The starting design is a 64-residue minibinder that lays two helices and its two loop ends against a GCN5-related N-acetyltransferase from Tsukamurella. All structures and binding effects described here come from computation, not measurement.

Target sequence: MTTPVARLARPEELDHLATLCAAAFSDDALTAWTHPDAESRPALVMAMFTTALSAAIEGGCAIVAAEANDVAVGASIWVDAPMPGMGVAHDTRLPERLRSIQASTALVRPSVPHVYLPSMAVDRHRRGHGIGAIMLAEGNRRAAERNLPVYLEASSVDNRRFYARHGFIDLGAPIVAGDGAPPLWPMWRESQ

Starting binder: MMSIEEFYEKMYEKAKEYVKKLFKEKKKALKGKKDKEEYKKILEEEFEDLMEAMKEWIKVFMFF

Predicted complex (target, then binder):
């Protein structure tokens, strides 16, 4: 039995990876807070991950963990940030909860060059076996080669603890975007 | 490595492609159905709503 290995995602894996990510986030509290309609949410989540992974794969920014049979059991997206010229006014036509997320995260997100990890998912049935650590190690290695720190927003206490074990520290207080919103923990890993 | 701005732009392009593909596939499943035009109109509204929701989501770039 071999440990899963990190590699870039391949275009032919898109549907598999989107399904894996959508399933992993099916019970996500922040997603439920922003999109409370349980009937429409699954289609939106699936569409979101399909489009994000399609873009990330095309851009060479999707890192997977693959088992010996070359089947991916985790996926992650890594992008260069901040966006050049960001600081524009918030879009006042967004639904209130999305506007609140945009505003509250904008107050915390670093303005210096960094790598942003917006998404990491592990197969729901394979959690607790170091799969996230494999992808995180590869993404951190790539950032370190470019002398860039890494930023993320941990979505649970367990995820915060996981990232803390891998060199991330809290970057200020948790973000609570609005009434009833689950907290996000902004976290930062210095360049190595 | 792709910038977050470039990522947003690609996501928007992929969202348009995804919604069009999914609509085409679902519309094909209506082939031979009674009341096809009524179901097609309902389906068009559903995919317009999906596309708008995706545009909103991309603007905030929120994953977890």
């Amino acid at each position: 039995m071999t440990t899963p290995v990190a590699r870039l995602a391949r275009p032919e894996e898109l549907d598999h990876l989107a399904t894996l990510c959508a399933a992993a986030f099916s019970d996500d509290a922040l997603t439920a807070w922003t999109h409370p309609d349980a009937e429409s949410r699954p289609a939106l989540v699936m569409a979101m991950f399909t489009t994000a992974l399609s873009a990330a794969i095309e851009g060479g920014c999707a890192i997977v963990a693959a088992e010996a049979n070359d089947v991916a059991v985790g996926a992650s997206i890594w992008v260069d940030a901040p966006m050049p010229g960001m600081g524009v006014a918030h879009d006042t036509r967004l639904p209130e909860r999305l506007r609140s997320i945009q505003a509250s995260t904008a107050l915390v997100r670093p303005s210096v060059p960094h790598v942003y990890l917006p998404s990491m998912a592990v197969d729901r049935h394979r959690r607790g076996h170091g799969i996230g650590a494999i992808m995180l190690a590869e993404g951190n290695r790539r950032a370190a080669e470019r002398n860039l720190p890494v930023y993320l927003e941990a979505s649970s206490v367990d995820n915060r603890r996981f990232y803390a074990r891998h060199g991330f520290i809290d970057l200020g207080a948790p973000i609570v975007a609005g009434d009833g919103a689950p907290p996000l923990w902004p976290m930062w890993r210095e360049s190595q | 490595m792709m910038s977050i701005e470039e990522f947003y732009e690609k996501m928007y392009e992929k969202a348009k492609e995804y919604v069009k593909k999914l609509f085409k596939e679902k519309k094909k499943a209506l082939k031979g159905k009674k009341d096809k035009e009524e179901y097609k109109k309902i389906l068009e509204e559903e995919f317009e709503d999906l596309m708008e929701a995706m545009k909103e989501w991309i603007k905030v770039f929120m994953f977890f």

The binder's first helix runs along the target helix spanning Ala47 to Glu58, while its N-terminus reaches the target strand around Val79 and Asp80. Its second helix meets target Leu44, Met48 and Leu94 and ends in a hydrophobic tail. Each variant is compared with the current lead, initially this design.

## Variant 1: F64L

Q: Tell me plainly, does F64L help or harm binding?

A: It harms predicted binding. Binder Phe64 rests against target Phe25 and Asp28, whereas leucine moves to the region of Leu117 to Met120, Leu152 and Glu153, with backbone hydrogen bonds to Ser155 and Asn159. These new contacts look favorable and do not explain the decline.

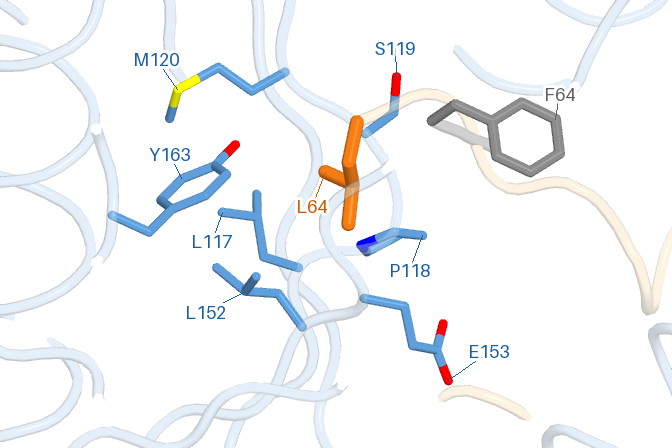
F64L near target Leu117 to Met120, Leu152 and Glu153, with the old side chain gray, the new one orange and target residues blue. These views use one predicted model apiece and draw its polar contacts as dashes; only those that persist from model to model count as bonds in the text.

## Variant 2: M54K

Q: May I ask whether M54K is bad news for binding?

A: Yes, the prediction is much worse. Binder Met54 lies against target Ala47 and Thr51, but lysine finds no stable partner, and binder Tyr18 loses target Thr50 and Thr51. A charge probably suits this largely nonpolar patch poorly.

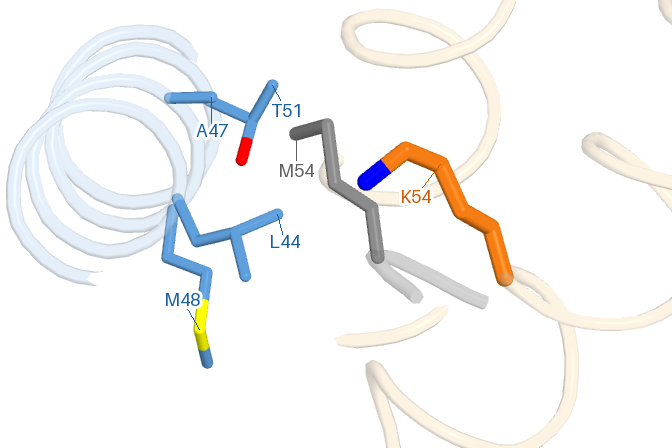
M54K with target Leu44, Ala47, Met48 and Thr51.

## Variant 3: F61T

Q: Does F61T weaken the interaction with the target?

A: Yes, the modelled interaction weakens greatly. Binder Phe61 sits against target Tyr116 and Pro118, both good partners for an aromatic ring. Threonine, smaller and more polar, makes no lasting contact, and binder Tyr18 and Met54 both lose target Thr51.

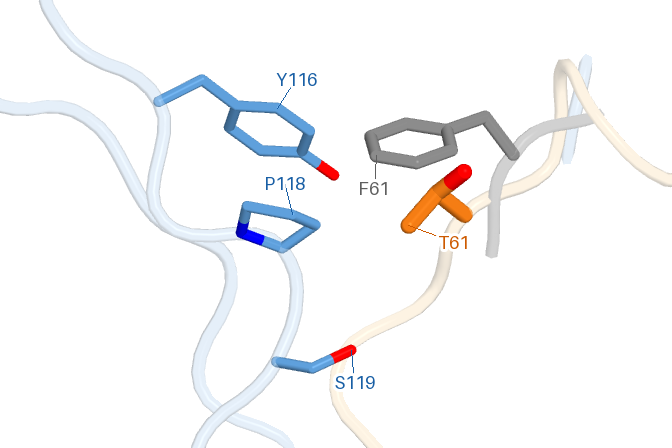
F61T with target Tyr116, Pro118 and Ser119.

## Variant 4: M54W

Q: In short, what is the expected effect of M54W?

A: It is expected to diminish binding sharply. Tryptophan touches target Met48 in place of methionine's partners, Ala47 and Thr51, and binder Ala53 loses target Leu44. The rigid double ring may fit badly where a flexible chain fits well, so hydrophobicity alone seems insufficient.

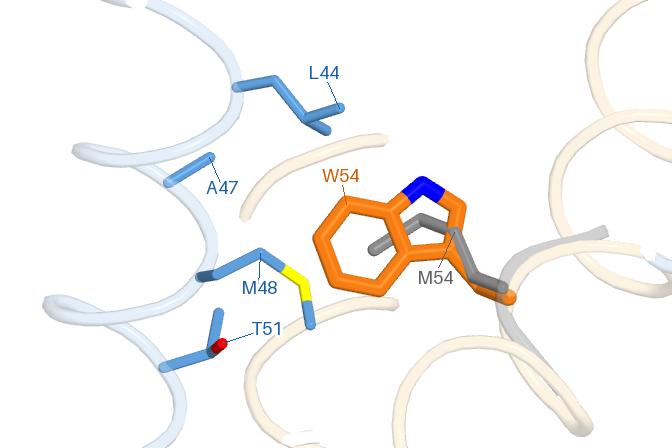
M54W with target Leu44, Ala47, Met48 and Thr51, the old binder overlaid on the new pose.

## Variant 5: M2H

Q: Is M2H harmful or helpful to the complex?

A: Harmful, by prediction. Binder Met2 touches target Gly59 and Cys61 and forms a backbone hydrogen bond with Asp80. Histidine keeps none of this, suggesting that methionine's side chain helps hold the backbone in place.

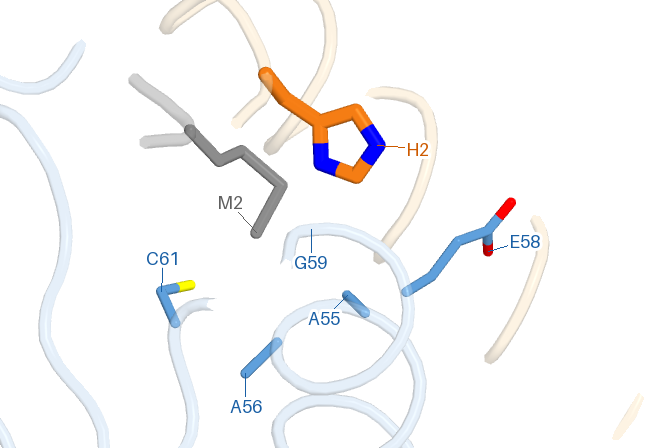
M2H with target Ala55, Ala56, Glu58, Gly59 and Cys61.

## Variant 6: S3K

Q: Plainly put, does S3K help or harm?

A: Neither, really, in the model. Binder Ser3 only grazes target Val79 and Asp80, and lysine only grazes Asp80, forming no salt bridge. The position seems peripheral, and the starting design remains the current lead.

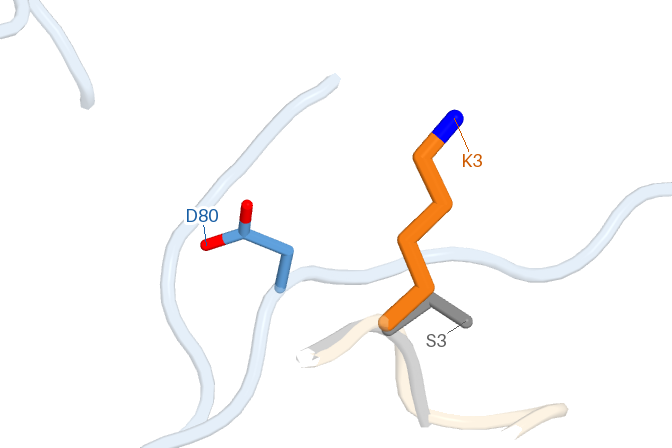
S3K beside target Asp80.

## Variant 7: I4H

Q: Is I4H bad news for the binder?

A: Yes, predicted binding falls. Binder Ile4 nestles among target Val79, Ala81, Met83 and Tyr116, with a backbone hydrogen bond to Asp80. Histidine loses that bond and merely brushes Asp80, Ala81 and Pro82. Its polar ring is probably a poor match for this hydrophobic site.

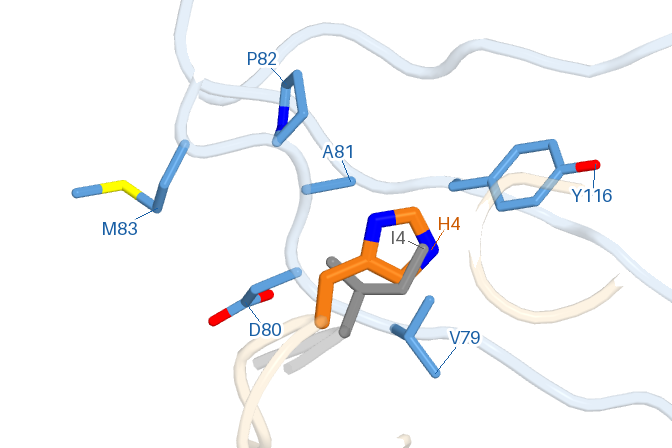
I4H with target Val79 to Met83 and Tyr116.

## Variant 8: M54E

Q: Does M54E loosen the binder's hold?

A: Yes, the computed interaction is far weaker. Glutamate gives up methionine's contacts with target Ala47 and Thr51 and gains none, while binder Tyr18 loses target Ala47 and Thr50. Taken with lysine, this suggests that neither charge is welcome here.

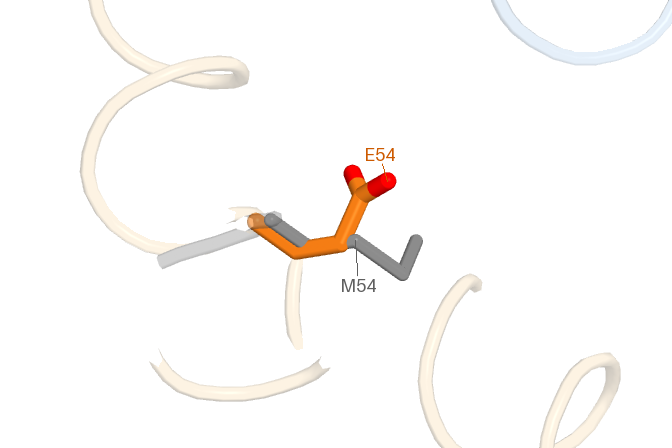
M54E, with the old binder overlaid on the new pose and no target residue near enough to draw.

## Variant 9: F61P

Q: Briefly, what should F61P do to binding?

A: It is expected to reduce binding greatly. Proline touches target Ile101 and Thr105 instead of phenylalanine's partners, Tyr116 and Pro118, and it also restricts the backbone. As with threonine, losing the aromatic ring is a plausible cause.

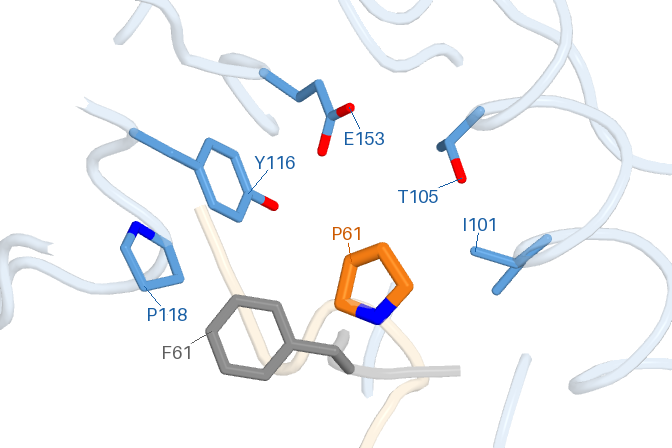
F61P with target Ile101, Thr105, Tyr116, Pro118 and Glu153.

## Variant 10: M54Y

Q: Does the complex gain or suffer from M54Y?

A: It is predicted to suffer, though less than with lysine, glutamate or tryptophan. Tyrosine trades methionine's packing against target Ala47 and Thr51 for contact with Met48 and a hydrogen bond to Thr51. That bond may partly offset an awkward fit, but binder Tyr18 loses target Thr50 and Thr51.

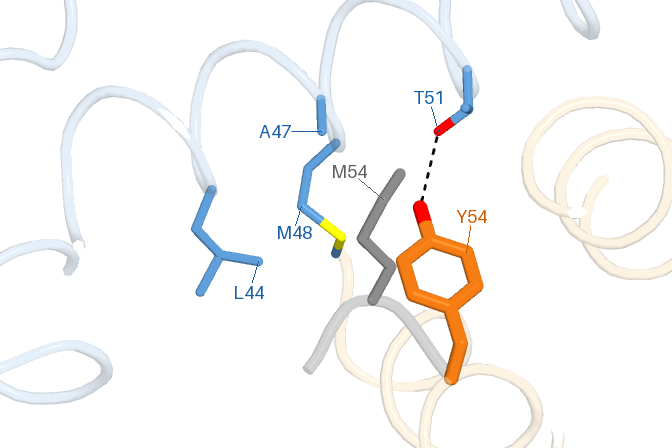
M54Y with target Leu44, Ala47, Met48 and Thr51.

## Variant 11: I4R

Q: Tell me simply, does I4R help or harm?

A: It harms modelled binding. Of isoleucine's target partners, arginine keeps only Met83, losing Val79, Ala81, Tyr116 and the backbone bond to Asp80. A long, charged side chain apparently cannot replace a compact hydrophobic one here.

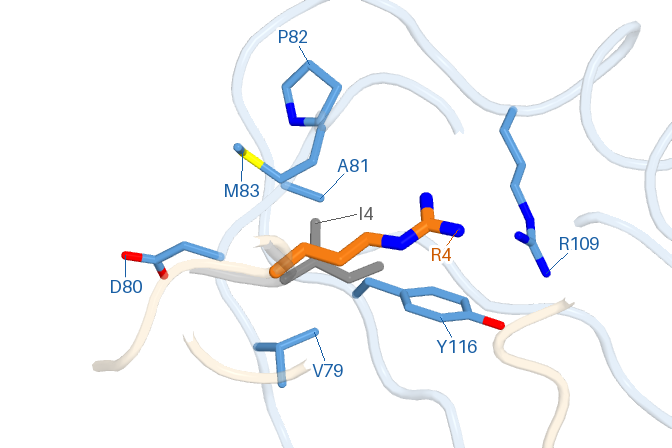
I4R with target Val79 to Met83, Arg109 and Tyr116.

## Variant 12: W57Y

Q: If I may ask, is W57Y bad news for binding?

A: No, it is good news: predicted binding improves. Binder Trp57 touches target Thr31, His35 and Met48. Tyrosine keeps Met48, exchanges the others for Leu44 and Leu98, and hydrogen bonds to Thr34. The smaller ring seems to suit these hydrophobic neighbors while offering its hydroxyl to a polar one. W57Y is carried forward into the current lead.

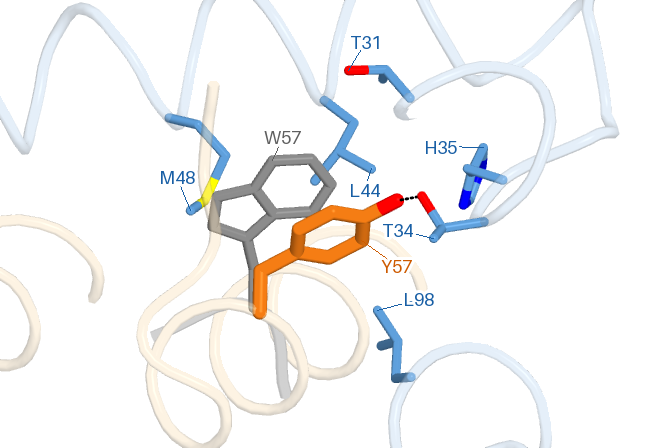
W57Y with target Thr31, Thr34, His35, Leu44, Met48 and Leu98.

## Variant 13: M11Q

Q: Does M11Q weaken the interaction?

A: No, the modelled interaction tightens. In the current lead, binder Met11 lies against target Met48 and Ala52. Glutamine contacts Thr51 and Ala52 and hydrogen bonds to Thr51 and the backbone of Met48. Its amide probably satisfies polar groups that methionine cannot, at a similar length. The tail also shifts, with binder Phe63 leaving target Met48 and Ala52 and gaining Leu30. M11Q joins W57Y in the current lead.

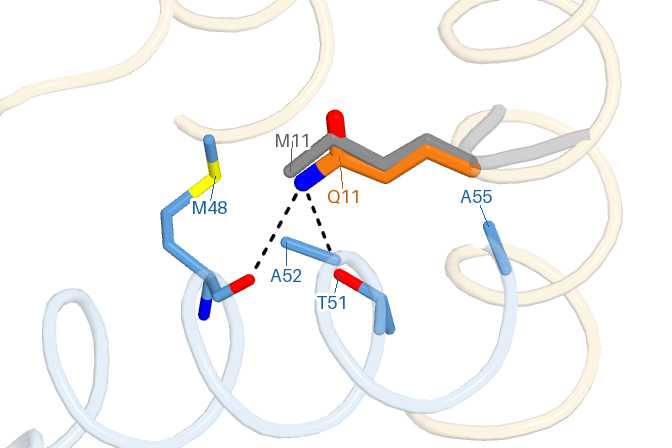
M11Q with target Met48, Thr51, Ala52 and Ala55.

## Variant 14: F63D

Q: What effect is expected from F63D?

A: A large loss of binding is expected. Binder Phe63 now rests on target Leu30 and Thr34, whereas aspartate only skims Met83 and Pro84. Binder Lys59 also loses its salt bridge to target Asp91. Replacing a hydrophobic ring with a charge seems to dislodge the tail.

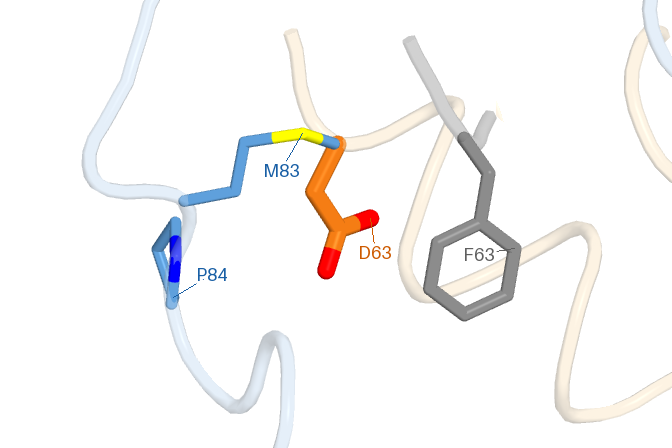
F63D with target Met83 and Pro84, the old binder overlaid on the new pose.

## Variant 15: K10L

Q: Is K10L helpful or harmful to the complex?

A: Neither; it is predicted to be roughly neutral. Binder Lys10 forms a salt bridge with target Glu58, while leucine leans against Ala55 and Glu58. The new packing may compensate, or the bridge may contribute little. The current lead keeps lysine.

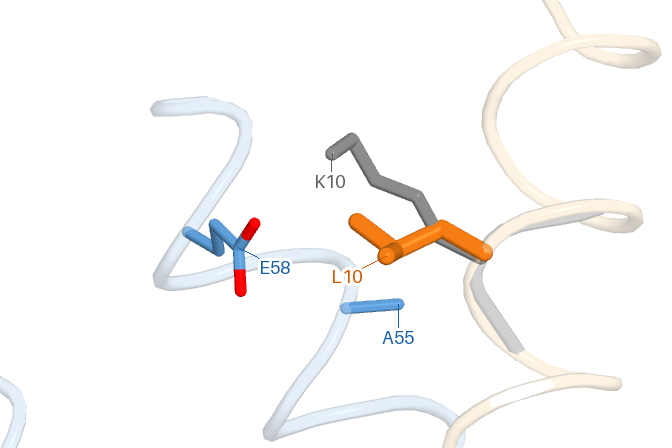
K10L with target Ala55 and Glu58.

## Variant 16: M54A

Q: Put simply, does M54A help or harm?

A: It harms predicted binding severely. In the current lead, binder Met54 touches target Ala47, Met48 and Thr51. Alanine reaches none of them, and binder Leu50 and Ala53 lose target Leu44. Since alanine adds neither charge nor bulk, methionine's own packing appears to matter.

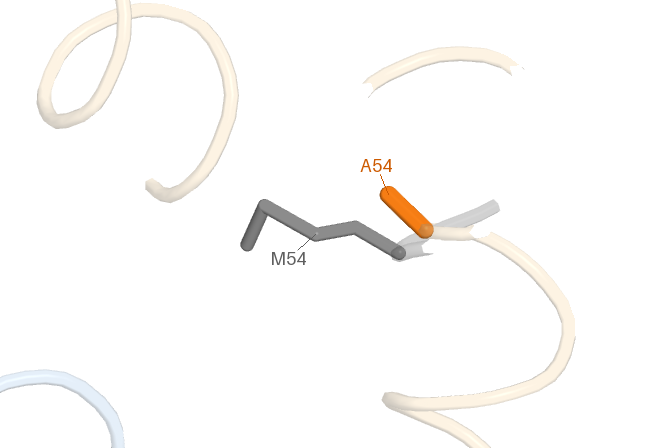
M54A, with the old binder overlaid on the new pose and no target residue within drawing range.

## Variant 17: I4V

Q: Would I4V be bad news for binding?

A: No, the prediction is neither good nor bad. Valine loses isoleucine's contact with target Tyr116 but keeps Val79, Ala81, Met83 and the backbone bond to Asp80. Unlike histidine and arginine, it preserves the branched, nonpolar shape that this site seems to prefer. The current lead keeps isoleucine.

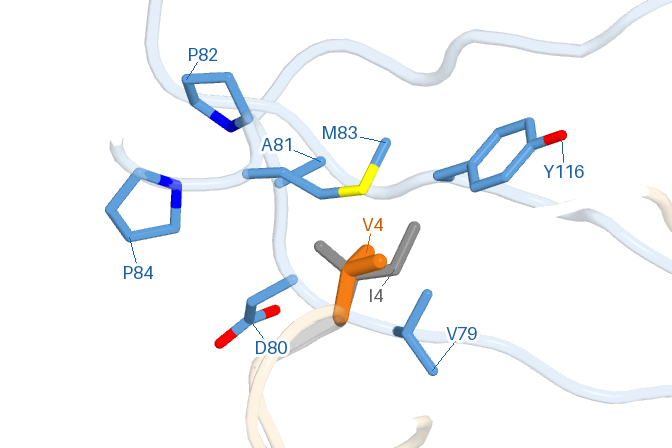
I4V with target Val79 to Pro84 and Tyr116.

## The resulting design

The best design overall carries W57Y and M11Q. It is predicted to bind better than the starting design, and its interface is modelled with confidence.

Final binder: MMSIEEFYEKQYEKAKEYVKKLFKEKKKALKGKKDKEEYKKILEEEFEDLMEAMKEYIKVFMFF

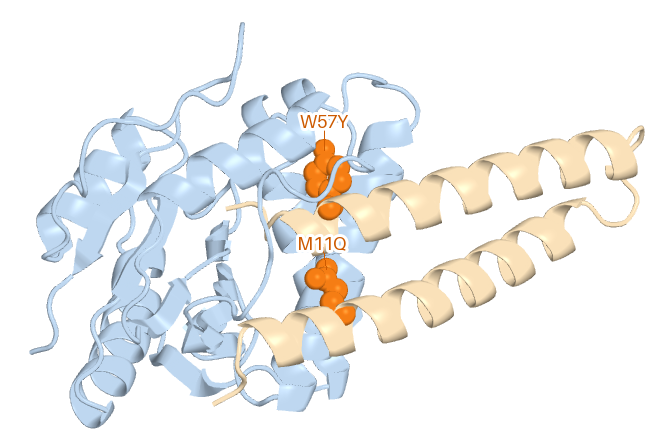
The whole final complex, with the target pale blue, the binder pale orange and the mutated side chains as orange spheres.

## What this target wants

The predictions favor hydrophobic packing of the right size, supported by well-placed hydrogen bonds. Along the target helix bearing Ala47, Met48 and Thr51, they favor flexible methionine at binder position 54, where charged, aromatic and small replacements all fare worse. Nearby, they favor glutamine at binder position 11, bonding to target Thr51 and the Met48 backbone, and tyrosine at 57, bonding to target Thr34 amid hydrophobic neighbors.

At the binder's N-terminus, the models prefer methionine to histidine at position 2, and isoleucine or valine to histidine or arginine at 4. The preferred residues preserve backbone bonds to target Asp80.

In the binder's tail, they favor keeping phenylalanine at 61, 63 and 64, and avoiding threonine or proline at 61, aspartate at 63 and leucine at 64. The tail's partners shift between models, and Phe61 has no steady contact in the final one, so its exact placement is less certain.

Binder positions 3 and 10 tolerate the mutations tried. Binder Phe7, Lys14, Tyr18, Lys59 and Val60 also line the predicted interface, but their preferences remain untested.